# Designing a Nanobody Against a Charged, Ridged Helical Surface

The target is a CdvA-like coiled-coil domain-containing protein from Thermoprotei. The site studied here lies on its helices, where greasy side chains sit among many charged ones. That mixture poses the chemical problem. A binder must cover the nonpolar patches without stranding its own polar groups, and it must place its charges beside partners of opposite sign.

The binder is a nanobody, whose three variable loops (CDR1, CDR2 and CDR3) make the contacts. Both structures and outcomes in this account were computed; none was measured in the laboratory.

Target sequence: MIREFSNVKDLIGYIDSKLMDLRKEFGEVIRYVEELRRKAEAQKKISSILTKLGAEARLVTQAVEIDLKSVKIAFNPSAEYELRYYERYIEDLNQKINKLASMRKDLDAVSTELSELPARIIVMLKDDIPDLIILKL

Starting nanobody sequence: EVQLVESGGGLVQPGGSLRLSCVGSGRINSADVMGWYRQAPGQEPEFLARIIGTFLTKYADSVKGRFTISRDLAKSTVYLQMDYLKPEDTAVYYCNANFYEDNDEAWGQGTQVTVSS

In silico complex, binder last:
Amino acid sequence: MIREFSNVKDLIGYIDSKLMDLRKEFGEVIRYVEELRRKAEAQKKISSILTKLGAEARLVTQAVEIDLKSVKIAFNPSAEYELRYYERYIEDLNQKINKLASMRKDLDAVSTELSELPARIIVMLKDDIPDLIILKL
Amino acid sequence: EVQLVESGGGLVQPGGSLRLSCVGSGRINSADVMGWYRQAPGQEPEFLARIIGTFLTKYADSVKGRFTISRDLAKSTVYLQMDYLKPEDTAVYYCNANFYEDNDEAWGQGTQVTVSS
């Protein structure tokens, strides 16, 4: 996506707003994953007990994954299955937060100088994160 | 204010093991990410490992399979278990904590690790 910002302050405001949203989501997802970890541990204990009682693998047959080419559908997955995907999601969130935070810091160091330029601010965004900032006189 | 104190460094022979501890004060249990870095004299600091929350770990390729990060909230401590140590692991080791809510970062003073035959 390509966006034009009226000034450096508006661009910094966009970055600050995006950081706030990502950090809020990060906290929410971490709390849910802590719940999933407890559930996964309990499921492992149940599976171990049932194996000792001779009831191998019956719980596994109720989870189904359907691959629709462009997307996967997971029906009633185990907590351990969900954890693998949520952990990837958290890593992606963390990388986005770190990139935006570094960018915010770097822009703050030059914001006065950029504000003095009589230039249009055109930003190429990748996944809502600035990839290139174009200053056109 | 958060303070971080590393311990567990020392002299060890090649192939040996050490466990570093980083004890945090204050609000350290609310840190979103904690990690370990090292710096040898005359070199740039090197990322080693980080842990998100208490469970989601990542390692630099140079230490993957040899080092293990863990976190114990009850003790306000993050650990770095270092196995199969090599002379090139000789450095000052630092722990670090990040607080996303207020964009704050804390660093420890460092602990020396020396791997020598």

Residues are numbered sequentially along each chain, not by an antibody scheme. On the target, F26, I30, I90 and I97 offer nonpolar surface, R23, R31 and R37 carry positive charge, and E34, E87 and E91 carry negative charge. N94 and N98 can hydrogen-bond.

In the starting model, binder D32 in CDR1 rested on target F26. In CDR2, R50 formed a salt bridge with target E91, while I52, F55 and L56 covered nonpolar surface around target I90. In CDR3, Y100 reached target R23, F26, I97, N94 and N98, and N103 also met R23.

## V33→S

The first step changed V33 in CDR1 to serine, and the modelled interface deteriorated sharply. The working design was kept. V33 had made only marginal contact with target N94, and the serine variant gave no placement reliable enough to interpret. Serine is smaller and more polar than valine, but the contacts do not explain so large a loss.

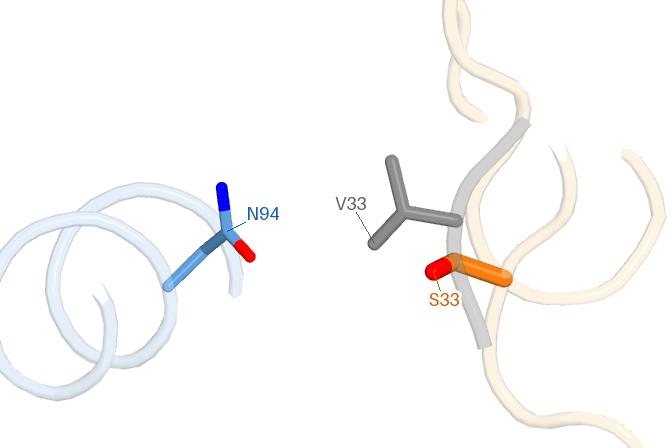
V33→S beside target N94, with the old side chain gray, the new one orange and the target's residues blue. These views use one predicted model apiece and draw its polar contacts as dashes; some don't hold up in repeat predictions, and the text doesn't count them.

## D32→E

Next, D32 in CDR1 became glutamate. Predicted affinity rose, and E32 entered the working design. Aspartate had rested on target F26 alone; glutamate touched both F26 and I30. Its extra length probably allowed the wider reach while keeping the negative charge. Binder E101 also gained a salt bridge with target R31, although N103 lost its packing against R23.

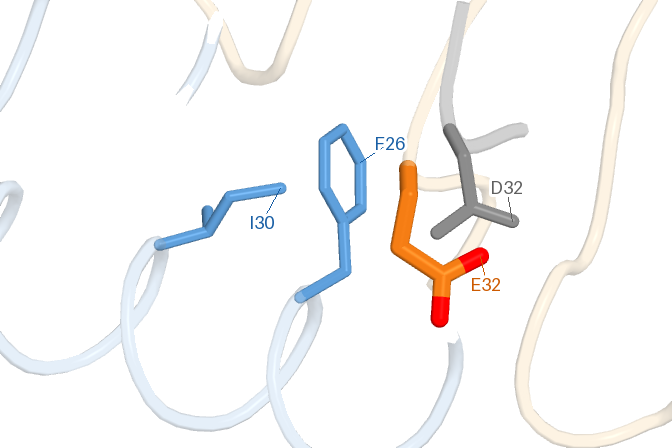
D32→E, shown with target F26 and I30.

## I52→T

In CDR2, I52 was changed to threonine, and the modelled interaction became weaker, so I52 stayed. Isoleucine had covered target F26, I30, I90 and N94, whereas threonine kept only F26 and I30. A new hydrogen bond from binder T54 to target R37 did not make up the difference. The likely reason is that threonine is smaller and less greasy.

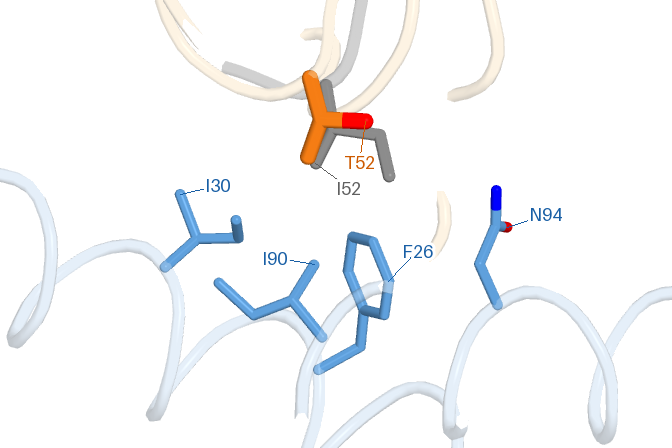
I52→T among target F26, I30, I90 and N94.

## E101→Q

This step replaced E101 in CDR3 with glutamine, and predicted binding was essentially unchanged. The working design kept E101. The glutamate had paired with target R31; the uncharged glutamine made no lasting contact with the target. Losing that salt bridge therefore carried no clear predicted cost, perhaps because the charge pair added little overall.

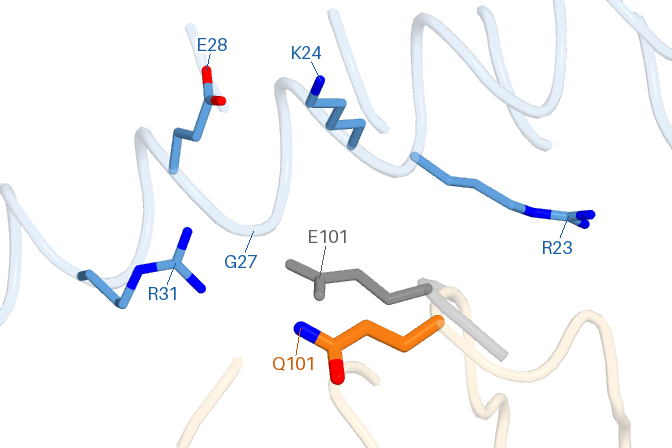
E101→Q, shown with target R23, K24, G27, E28 and R31.

## R50→E and L56→Q

Two CDR2 residues changed together, R50 to glutamate and L56 to glutamine. Predicted affinity fell, and neither change was kept. R50 had paired with target E91, while E50 hydrogen-bonded to target N94 instead. L56 had packed against target E87, I90 and E91; Q56 exchanged that for a hydrogen bond to the backbone of E87. Both losses may have mattered, but the pair cannot be separated.

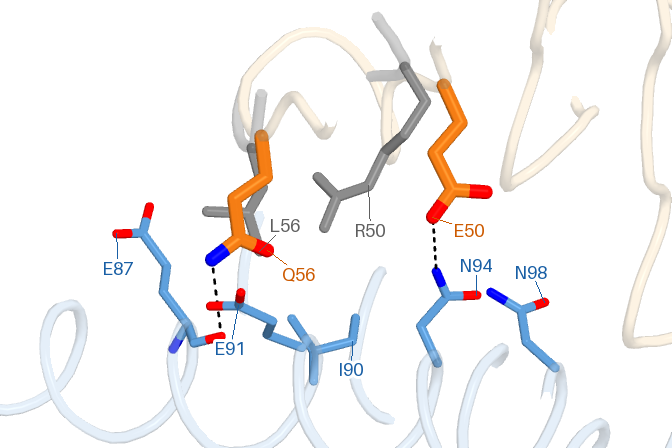
R50→E and L56→Q, shown with target E87, I90, E91, N94 and N98.

## F55→V

With F55 in CDR2 changed to valine, the modelled interface deteriorated greatly, and phenylalanine was retained. F55 had lain across target V33, E34, R37, E87 and I90. Valine touched only R37. The smaller side chain probably left much of this surface uncovered.

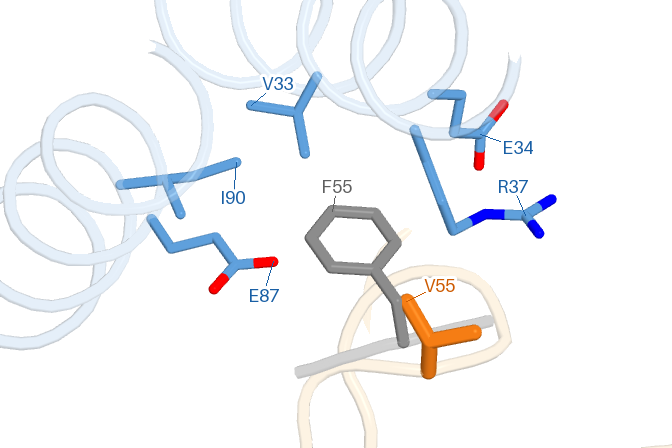
F55→V, shown with target V33, E34, R37, E87 and I90.

## F55→L

The same position was then given leucine. Predicted binding was weaker again, and F55 remained in place. Like valine, leucine packed only on target R37, and the salt bridge between binder R50 and target E91 disappeared too. Leucine is greasy but lacks an aromatic ring, which suggests that nonpolar character alone was not enough here.

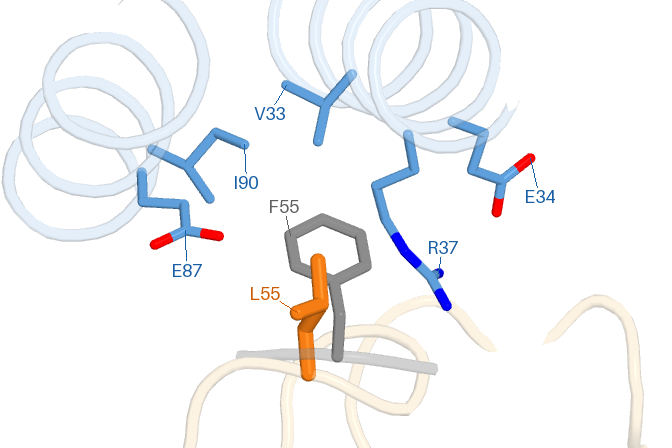
F55→L, shown with target V33, E34, R37, E87 and I90.

## L56→D

Changing L56 in CDR2 to aspartate left the predicted affinity about level, and the working design kept leucine. L56 had covered target E87, I90 and E91. D56 still touched E91, but its negative charge sat close to both target glutamates. Repulsion would be expected there, yet no clear penalty appeared, and the contacts do not explain why. Binder F55 and E101 did gain contacts with target I30 and G27, while R50 lost its salt bridge.

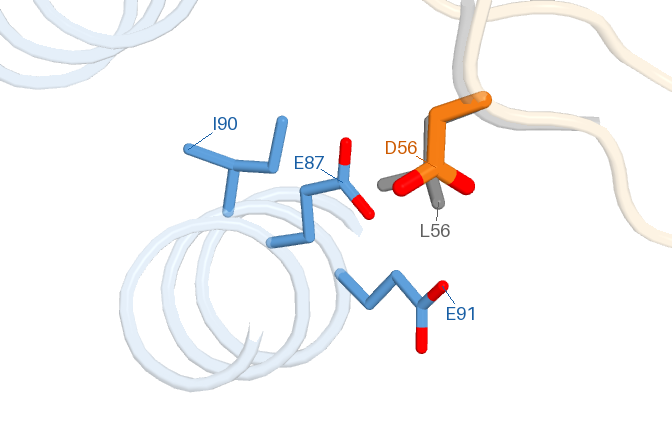
L56→D, shown with target E87, I90 and E91.

## Y100→E

In CDR3, Y100 was replaced by glutamate, with no clear shift in the modelled interaction. Y100 stayed. Tyrosine had packed on target R23, F26 and I97 and hydrogen-bonded to N94 and N98. Glutamate kept the contacts with R23 and F26 and formed a salt bridge with R23. That attraction between opposite charges may have offset the lost contacts.

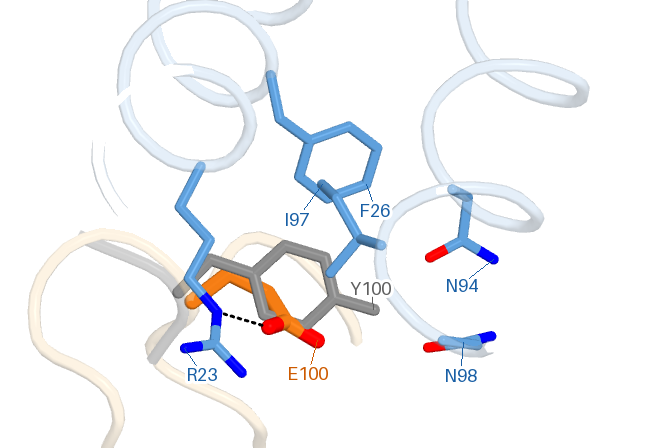
Y100→E, shown with target R23, F26, N94, I97 and N98.

## I52→K

Position 52 returned, this time with lysine, and predicted affinity fell steeply. Isoleucine was kept. It had bridged target F26, I30, I90 and N94, while the lysine variant yielded no dependable placement to compare. A likely difficulty is the positive charge, which is poorly suited to such a greasy pocket.

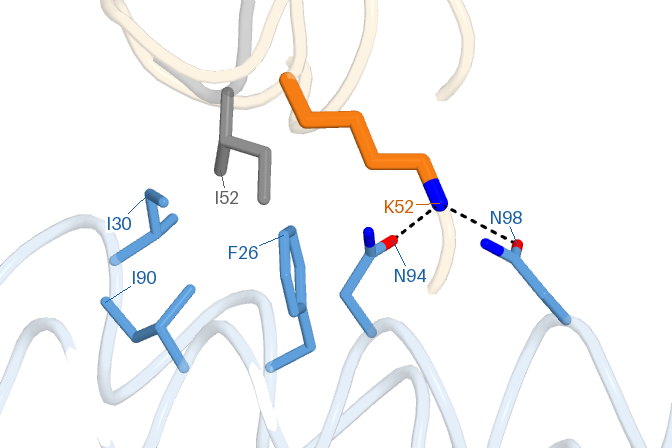
I52→K, shown with target F26, I30, I90, N94 and N98.

## L56→F and Y100→H

This step joined L56→F in CDR2 with Y100→H in CDR3. The modelled interface became far worse, and both original residues stayed. F56 moved onto target V33, Y86, E87 and I90, losing E91. H100 kept target F26, I97 and the hydrogen bond to N94, but lost its contacts with R23 and N98. Binder F55 also let go of target E34 and I90. The bulkier ring at 56 may have disturbed its neighbor, though the two changes were not tested apart.

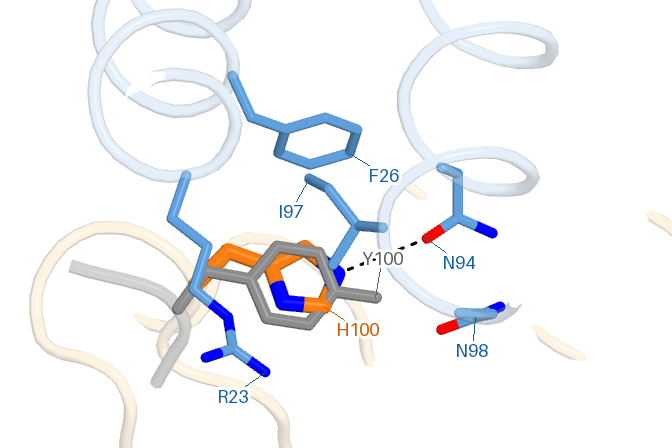
Y100→H from this paired step, shown with target R23, F26, N94, I97 and N98.

## I52→N

Asparagine was tried at position 52, and predicted binding was much weaker, so I52 remained. The contacts that isoleucine had made with target F26, I30, I90 and N94 could not be followed, because the variant had no trustworthy modelled placement. Asparagine's polarity is a plausible cause, as it would have to sit against mostly nonpolar surface.

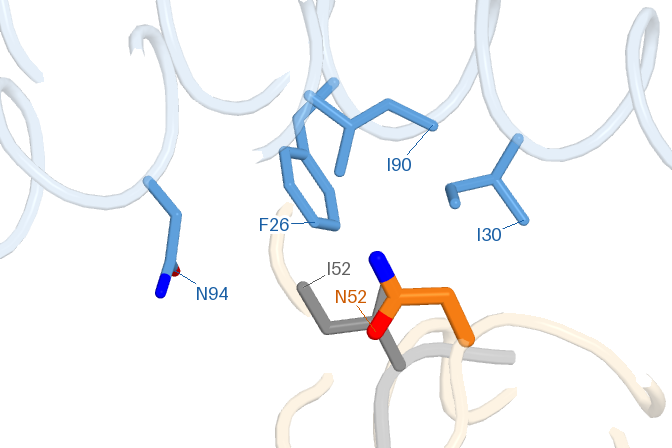
I52→N, shown with target F26, I30, I90 and N94.

## R50→H and I52→W

Two CDR2 changes came together here, R50 to histidine and I52 to tryptophan. Predicted affinity was about the same, and the working design was left alone. H50 held no steady contact in place of R50's salt bridge with target E91. W52 covered target F26, I90, E91 and N94, giving up I30. Tryptophan's broad nonpolar surface may have balanced the lost charge pair, but the pairing leaves this unproven.

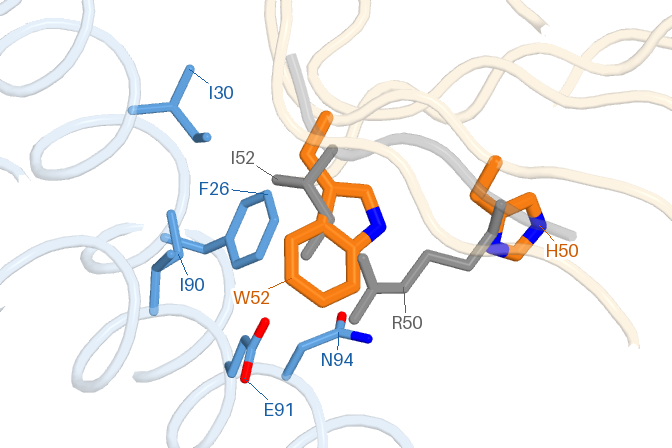
R50→H and I52→W, shown with target F26, I30, I90, E91 and N94.

## G53→L and Y100→H

G53 in CDR2 became leucine while Y100 in CDR3 became histidine. The modelled interaction got stronger, and both changes were adopted. G53 had grazed target E34; L53 packed on I30 and E34, as expected when a side chain is added to glycine. H100 kept target F26, I97 and the N94 hydrogen bond, and its backbone now hydrogen-bonded to R23. The tyrosine's link to N98 was gone, and I52 shifted away from F26, I30 and I90 toward E91. Which change brought the gain is unknown.

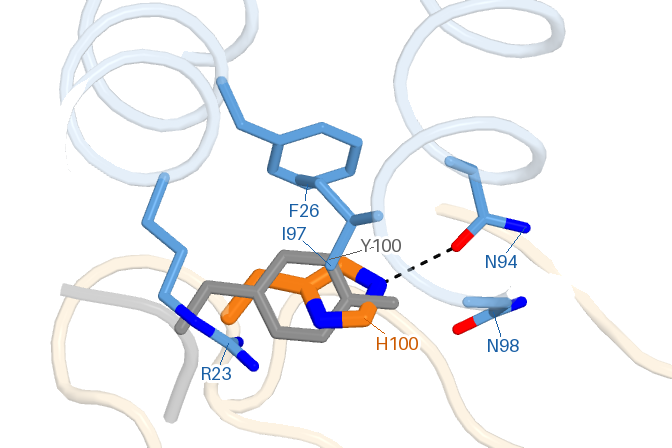
Y100→H from the step with G53→L, shown with target R23, F26, N94, I97 and N98.

## L56→R

On this new background, L56 was changed to arginine, and the modelled interface deteriorated severely. Leucine stayed. It now packed only on target E87; arginine kept that contact and added a salt bridge with E91. Opposite charges should favor such a pairing, so the contacts do not account for the loss.

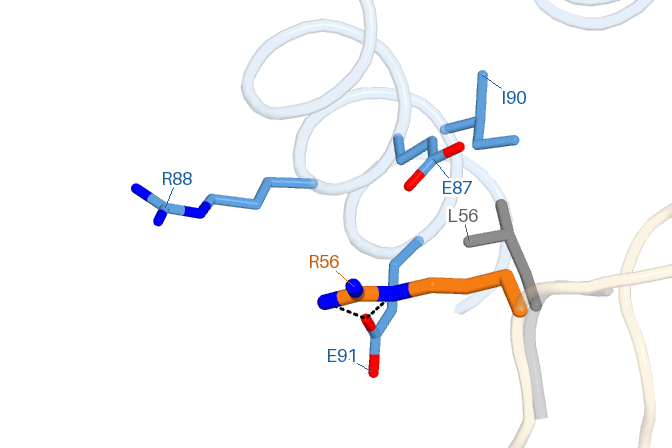
L56→R, shown with target E87, R88, I90 and E91.

## F55→Y

F55 was next changed to tyrosine. Predicted binding was stronger, and Y55 joined the working design. Both side chains packed on target R37 and E87, but tyrosine also hydrogen-bonded to E87. Its hydroxyl probably supplied that polar contact while the aromatic ring was preserved.

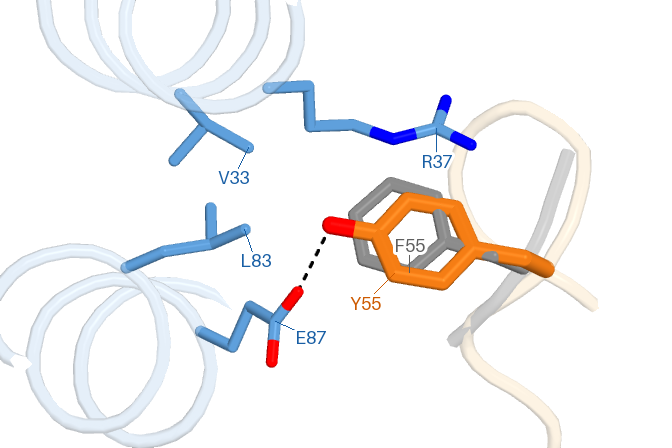
F55→Y, shown with target V33, R37, L83 and E87.

## E32→D and H100→N

This step returned E32 to aspartate and changed H100 to asparagine. Predicted affinity dropped heavily, and E32 and H100 were both retained. D32 kept target F26 but lost I30. N100 made only slight contact with target R23 and F26, where H100 had also engaged I97 and N94. Smaller side chains at both positions may have reduced coverage, but their shares in the loss cannot be assigned.

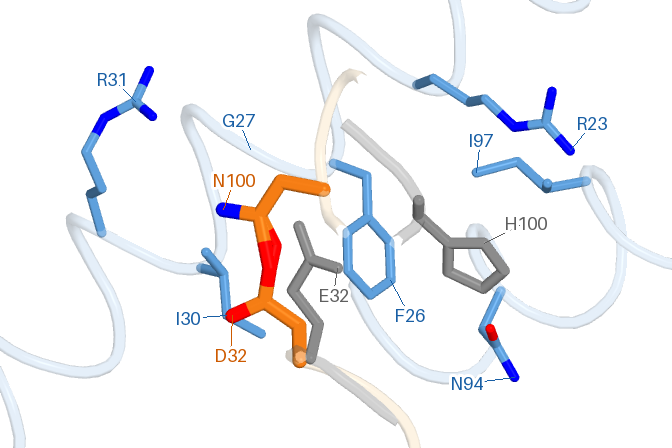
E32→D and H100→N, shown with target R23, F26, G27, I30, R31, N94 and I97.

## E101→Y

Finally, E101 in CDR3 was changed to tyrosine, and the modelled interaction showed no clear change. E101 was kept. Glutamate had packed on target G27 and paired with R31. Tyrosine packed on K24, G27 and E28, with a backbone hydrogen bond to K24. The new contacts may simply have replaced the value of the old ones.

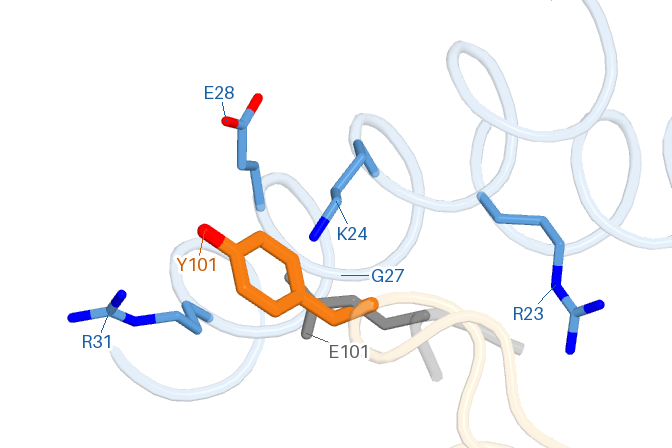
E101→Y, shown with target R23, K24, G27, E28 and R31.

## The final design

The best design was the one reached at F55→Y. It carried D32→E, G53→L, F55→Y and Y100→H, and its predicted binding was far stronger than the starting nanobody's. The model was confident in this interface, though whether the protein truly binds remains unknown.

Final nanobody sequence: EVQLVESGGGLVQPGGSLRLSCVGSGRINSAEVMGWYRQAPGQEPEFLARIILTYLTKYADSVKGRFTISRDLAKSTVYLQMDYLKPEDTAVYYCNANFHEDNDEAWGQGTQVTVSS

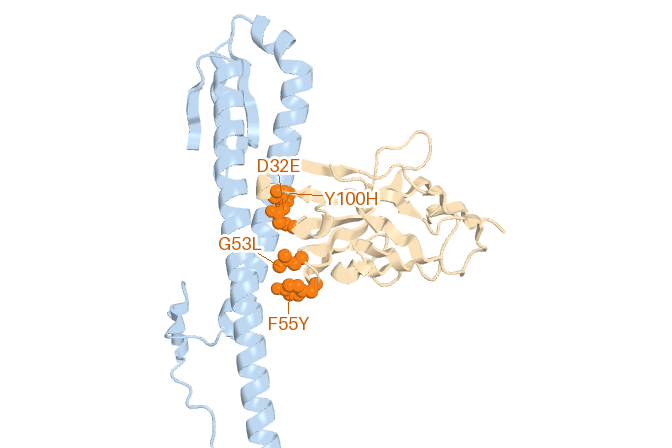
The final complex, with the target pale blue, the binder pale orange and the side chains changed from the start as orange spheres.

## What this target wants from a binder

The predictions favor an aromatic residue at binder position 55, where tyrosine surpassed phenylalanine and both valine and leucine lost ground. Tyrosine can cover target R37 and E87 while hydrogen-bonding to E87. At position 52 they favor a sizeable nonpolar side chain: threonine, lysine and asparagine all fared worse than isoleucine, while tryptophan held level alongside a second change.

At position 32, glutamate was preferred to aspartate, with reach to target F26 and I30 as the likely reason. V33 is best left alone, though its contacts do not show why. Leucine at 53 and histidine at 100 were favored together, so neither has earned separate credit. Histidine also appeared in a failed pair, and glutamate matched tyrosine at 100 on the earlier background.

Charge gave less dependable guidance. Position 101 tolerated glutamine and tyrosine, so its salt bridge with target R31 seems dispensable. R50 pairs sensibly with target E91, but it was never tested alone. At position 56, leucine remains the safest choice: aspartate was level, arginine was much worse despite a new salt bridge, and phenylalanine and glutamine appeared only in losing pairs.

The predictions therefore advise against shrinking the aromatic at 55 or putting polar or charged groups at 52. They also warn against assuming that an added salt bridge will improve binding.